A tryptophan on a β-strand, with a lysine, a phenylalanine and a tyrosine nearby, marks the binding site on this target, a CobQ/CobB/MinD/ParA nucleotide binding domain-containing protein from Vibrionaceae. A 94-residue minibinder lays its second and third helices across that surface.

Target sequence: MKSIVLLSSKGGVGKSSLIKQIHRELSRLGYDVWGKDTDPQGTYEQFLSSLNEPNNADFFLYDTQGADSAINRTLLEAIAQADSDNLIIVPVQPTETDLDRALSVAHLLHQFNVRDKAVFVLNRCYREADKETLKSKAMLKSFNIKVAKSVIVNRLRFDQEPTSKIRNDISKLIHEVIL

Starting binder: GEEELRKEAERMIKEQLKKLDDIMEEMEKVFKKHGLDEKILERQKRDAENMKRIILKQLKKASYKEQIKIVKDHLIIKVALIKAVLLTPKKAKS

The predicted pose of the binder on its target:
Amino acid sequence: MKSIVLLSSKGGVGKSSLIKQIHRELSRLGYDVWGKDTDPQGTYEQFLSSLNEPNNADFFLYDTQGADSAINRTLLEAIAQADSDNLIIVPVQPTETDLDRALSVAHLLHQFNVRDKAVFVLNRCYREADKETLKSKAMLKSFNIKVAKSVIVNRLRFDQEPTSKIRNDISKLIHEVIL
Amino acid sequence: GEEELRKEAERMIKEQLKKLDDIMEEMEKVFKKHGLDEKILERQKRDAENMKRIILKQLKKASYKEQIKIVKDHLIIKVALIKAVLLTPKKAKS
Repeated sequence: MKSIVLLSSKGGVGKSSLIKQIHRELSRLGYDVWGKDTDPQGTYEQFLSSLNEPNNADFFLYDTQGADSAINRTLLEAIAQADSDNLIIVPVQPTETDLDRALSVAHLLHQFNVRDKAVFVLNRCYREADKETLKSKAMLKSFNIKVAKSVIVNRLRFDQEPTSKIRNDISKLIHEVIL
Repeated sequence: GEEELRKEAERMIKEQLKKLDDIMEEMEKVFKKHGLDEKILERQKRDAENMKRIILKQLKKASYKEQIKIVKDHLIIKVALIKAVLLTPKKAKS
């Protein structure tokens, strides 16, 4: 069993679309997934309501709502008590504004002594190895932030049933940081 | 020893299950008092019961040392997650 929390500094970074695709791909690979959204009216919760209730779980997958909050601090305190079976995924767009916000998330994770459980993932990239994506990776690494080698490209209909290109991006990420 | 692990595991499990029960009681009171959407409450009750069933099944198979690990890695986080739903802004009943 492994618990995975998606956390970001704000909405609009594609976190809800990303967690749905991770959920779909883990299920396609044959894993049992138990999901939860901290917002009972959130997009991931709506997706979960369309699924059969799981009887078991290999992965527990949690979506959170944006910024530094009492809610998110409570979750980070719980993760800090965890041993080895917890992962925090922080999606970041390769823009100057989102990179600054990623540093704030890294600072929050440090405050709760859970930064070593986190991996930052470049999301909504123009393409796999474009200039802004490479610059963003280098910048995050210069602050000793763990950044996934895999990136998620901004593709049409990313929030829907995955195309083969979307599935490939997600599968690479899953095998790199989850499995 | 083994007796110490048993006592710690039992204490941790009991503590978290009581926290979960208390959170669900408070959530029901809040929804009733403020006329919030009972479909949302029903969903939270179902999710909490499903999560509890899955975790208890795993705890039943586990040694006391493994039970402590399961509580730390999975149960505490889920109880916190359900509490977070209680604190999230909610839509009034339509």

All structures and outcomes here are computed, and none comes from an experiment. Each design makes one swap in the binder and is compared with the parent sequence, the best design up to that point.

What does K91S do in the loop at the binder's end?

Prediction: Binding is expected to be unchanged. The backbone of K91 hydrogen-bonds to target Q41, whereas serine only grazes target D39 and P40. That bond appears to contribute little, and the swap is not kept.

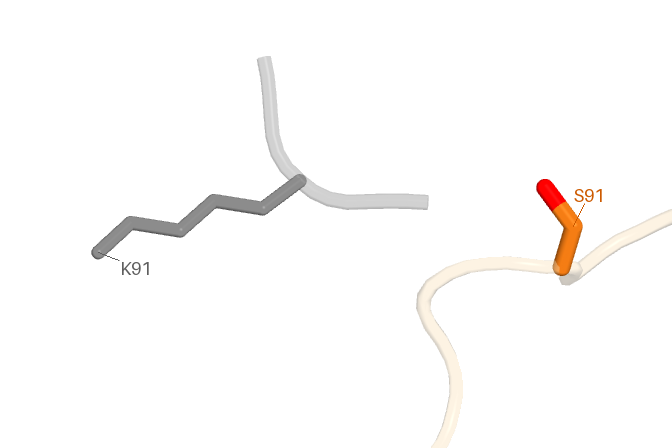
K91S, with the old side chain in gray and the new in orange; target residues, otherwise blue, are too distant to be drawn. These views use one predicted model apiece and draw its polar contacts as dashes; a bond that most other predictions lack is treated as absent in the text.

How does I76A, in helix 3, compare?

Prediction: The design ranks about the same, so I76 stays. Isoleucine only brushes target A78 and Q81, and alanine still brushes A78, so there is probably little packing to lose.

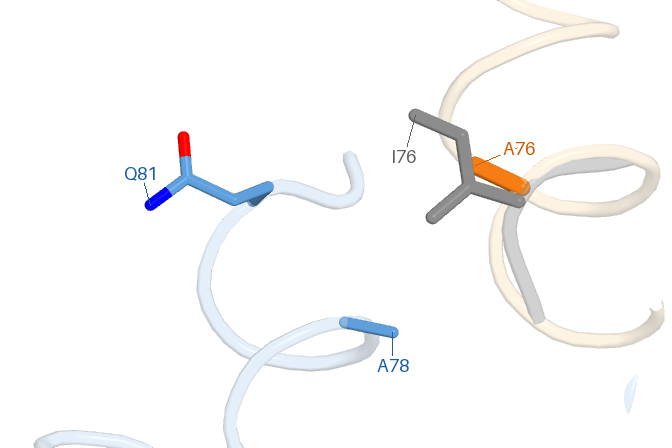
I76A beside target A78 and Q81.

What happens when D47N removes a charge from helix 2?

Prediction: Modelled affinity holds level, and D47 remains. Aspartate forms a salt bridge with target K36 but lies near the negative E45. Asparagine hydrogen-bonds to K36 and rests against target W34, while binder Q44 gains a bond to E45. Losing an attraction and a repulsion together may be an even trade.

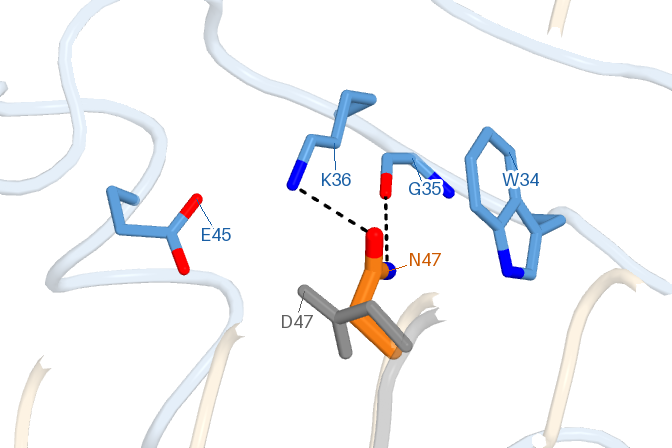
D47N with target W34, G35, K36 and E45.

What follows from L81A, where helix 3 faces the target's strands?

Prediction: The design ranks far better and becomes the parent sequence. Leucine contacts target K36, Y62 and L75, while alanine keeps only Y62. Elsewhere, binder D73 gains a hydrogen bond to the backbone of target D85, and binder K90 meets target P40. Leucine may be too bulky here, with a methyl group letting the whole helix settle. Touching more residues need not mean fitting better.

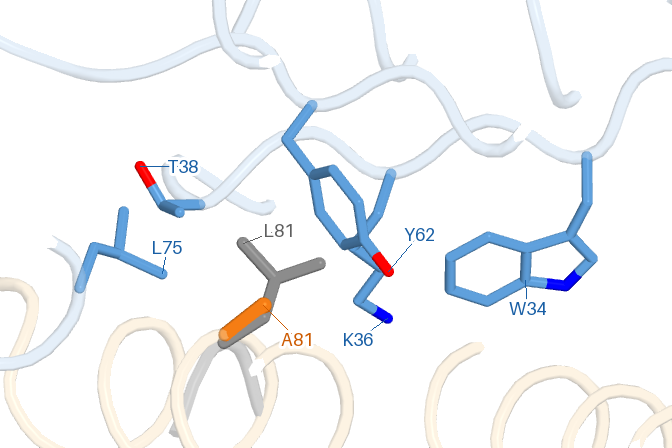
L81A among target W34, K36, T38, Y62 and L75.

One turn back along that helix, how does I77P fare?

Prediction: Computed affinity is far lower, and the swap is dropped. Isoleucine lies against target Y62 and I79, whereas proline reaches A78 instead. Binder N50, on the other helix, also loses hydrogen bonds to target W34 and P54. Proline lacks the amide hydrogen that a helix needs, so it probably distorts the backbone as well as removing hydrophobic packing.

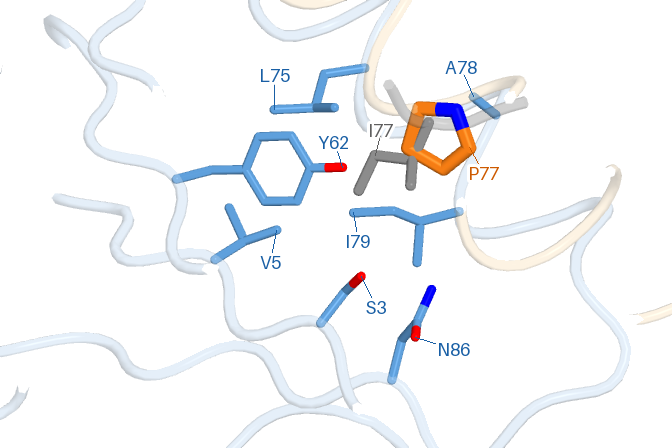
I77P with target residues including Y62, A78 and I79.

Does Q58A, late in helix 2, change the ranking?

Prediction: The ranking hardly moves, and Q58 stays. Alanine keeps the contact with target M1 but gives up a hydrogen bond to target N56. Binder K57 picks up a bond to N56, which may compensate.

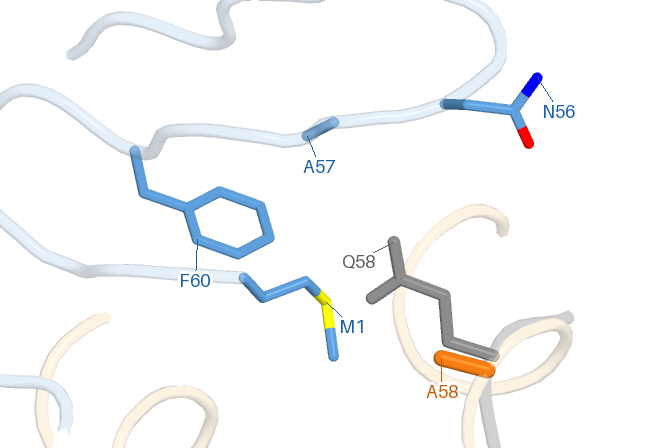
Q58A near target M1, N56, A57 and F60.

What about M51F, in the middle of helix 2?

Prediction: Predicted binding is improved, and F51 joins A81 in the parent sequence. Methionine leans on target W34, while phenylalanine meets target F60. Binder N50 and I54 now pack against W34, although N50 loses its hydrogen bond to it. The rigid ring plausibly helps the helix cover this aromatic patch more completely.

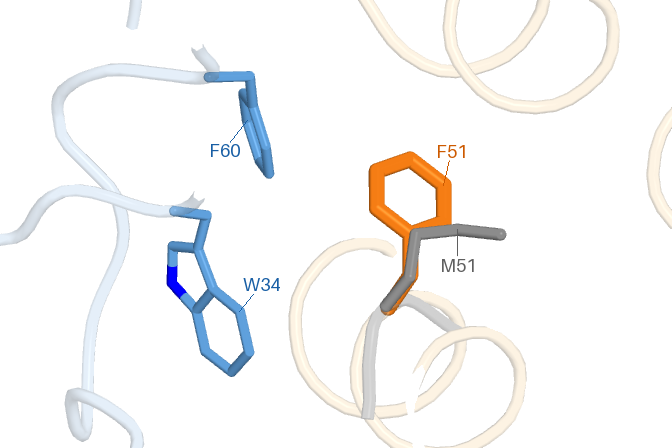
M51F beside target W34 and F60.

With F51 in place, what does Q58A do?

Prediction: Modelled binding is essentially unchanged, so the parent sequence stands. As before, the contact with target M1 survives and binder K57 takes over the bond to target N56. The glutamine's amide seems dispensable in both backgrounds.

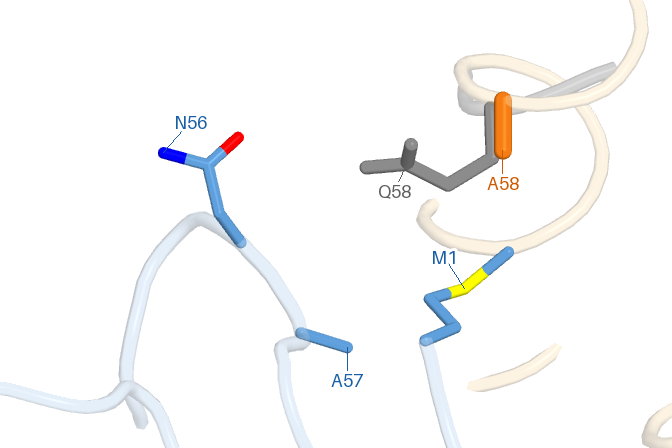
Q58A near target M1, N56 and A57.

What if K78G removes a side chain from helix 3?

Prediction: The design ranks alongside the parent sequence, which keeps K78. Lysine presses against target K36 and Y62, placing two positive charges close together, while glycine scarcely reaches Y62. Relief of that repulsion may offset the lost packing.

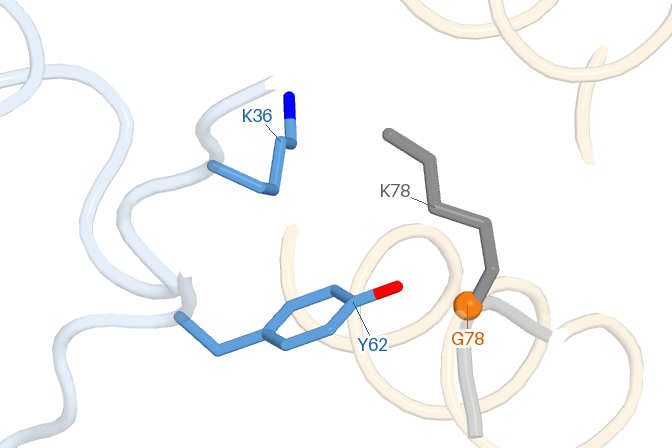
K78G with target K36 and Y62.

How does an aromatic ring do in helix 2 as Q44Y?

Prediction: It ranks worse and is set aside. Glutamine hydrogen-bonds to target K36. Tyrosine replaces that bond with packing against target K36, P40 and E45, and binder I40 loses its contacts with P40 and Q41. The ring may crowd out its neighbour in a spot better suited to a slimmer polar group.

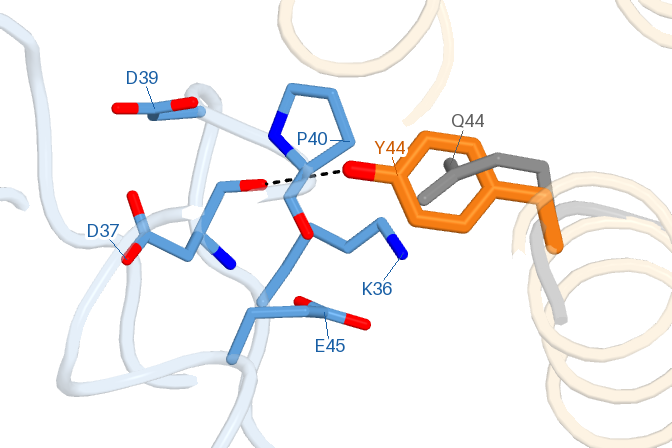
Q44Y among target K36, D37, D39, P40 and E45.

What is the effect of I55K, also in helix 2?

Prediction: Predicted affinity is lower, so I55 remains. Isoleucine only skims target M1. Lysine reaches target F60, but binder K57 and Q58 lose their hydrogen bonds to target N55 and N56. A charge is probably unwelcome in these hydrophobic surroundings, and isoleucine may also support the binder's own fold.

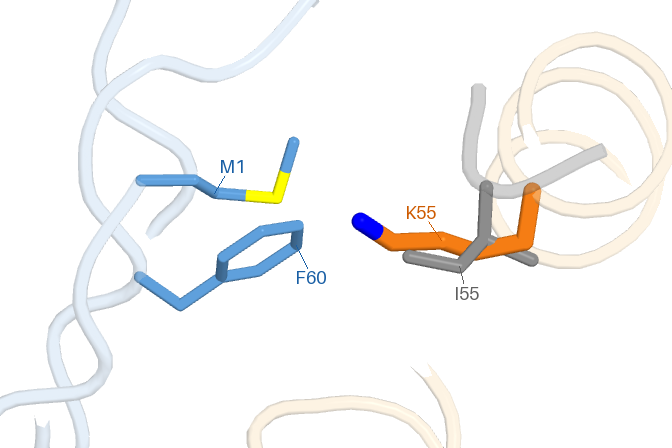
I55K near target M1 and F60.

In the terminal loop, where does K90M rank?

Prediction: It comes out about even and is not carried forward. Both side chains rest on target P40, which suggests that a long flexible chain serves here with or without a charge.

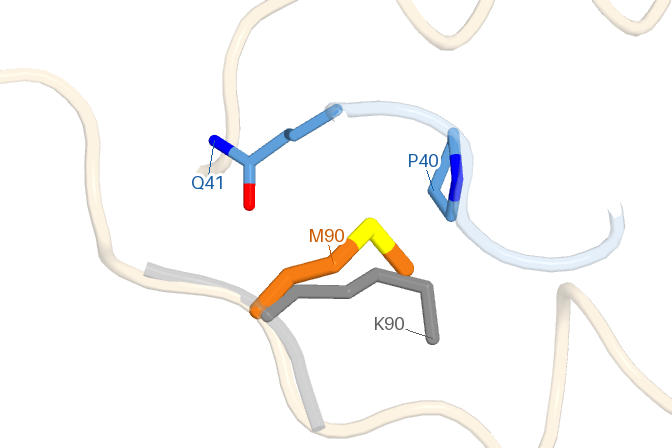
K90M beside target P40 and Q41.

What happens when D73R reverses a charge on helix 3, opposite an acidic target loop?

Prediction: Computed binding is reduced, and D73 stays. Despite the like charges, aspartate hydrogen-bonds to the backbone of target D83, S84 and D85, and also to N86. Arginine makes salt bridges with D83 and D85 but gives up the bonds to that stretch of backbone. A short side chain fitted to the loop seems to be worth more than matching its charge.

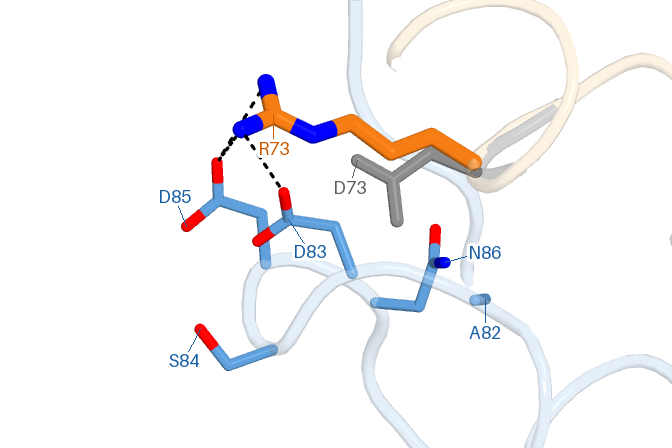
D73R against target A82, D83, S84, D85 and N86.

Does L87M, at the end of helix 3, make a difference?

Prediction: Expected affinity is much the same, and L87 is retained. Leucine lightly touches target I71 and T74, while methionine sits more firmly on I71. This peripheral contact appears to add little.

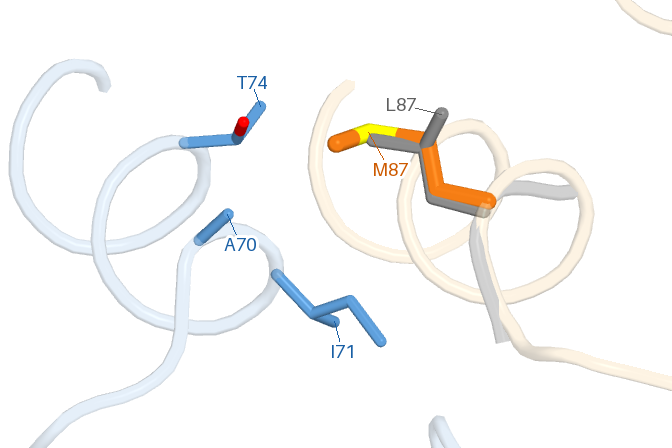
L87M near target A70, I71 and T74.

How does R53K, exchanging positive residues in helix 2, compare?

Prediction: The two designs rank alike, so R53 stays. Arginine makes only glancing contact with target W34 and E53, and lysine has no lasting partner on the target. Little seems to be at stake in this swap.

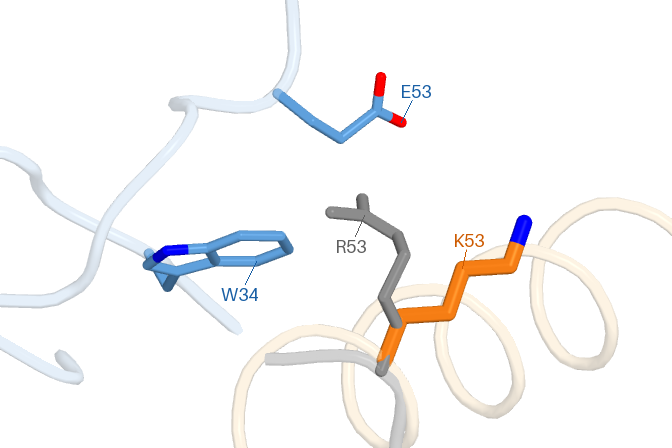
R53K with target W34 and E53.

The best design overall is L81A+M51F, which ranks far better than the start and has a confidently predicted interface.

Final binder: GEEELRKEAERMIKEQLKKLDDIMEEMEKVFKKHGLDEKILERQKRDAENFKRIILKQLKKASYKEQIKIVKDHLIIKVAAIKAVLLTPKKAKS

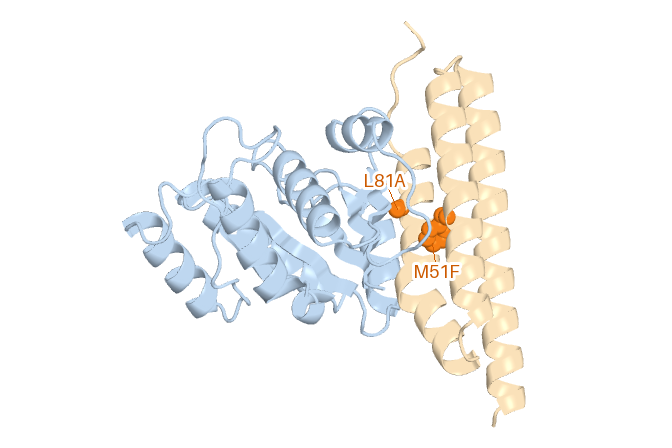
The final complex, with the target in pale blue, the binder in pale orange, and binder F51 and A81 as orange spheres.

The predictions favor a binder whose helices fit closely over the target's aromatic strands. That means a small side chain at binder position 81, against target Y62, and an aromatic ring at 51, against target F60. Position 77 suits a helix-compatible hydrophobic residue such as isoleucine, reaching target Y62 and I79, and isoleucine is also preferred to lysine at 55. Around this core, the models favor well-placed hydrogen bonds, from binder D73 to the backbone of the target's acidic loop and from binder Q44 to target K36.

The choices to avoid, by these predictions, are leucine's bulk at 81, proline at 77, tyrosine at 44, lysine at 55 and arginine at 73. Binder positions 47, 53, 58, 76, 78, 87, 90 and 91 each accept the swap tried there with little change in predicted binding.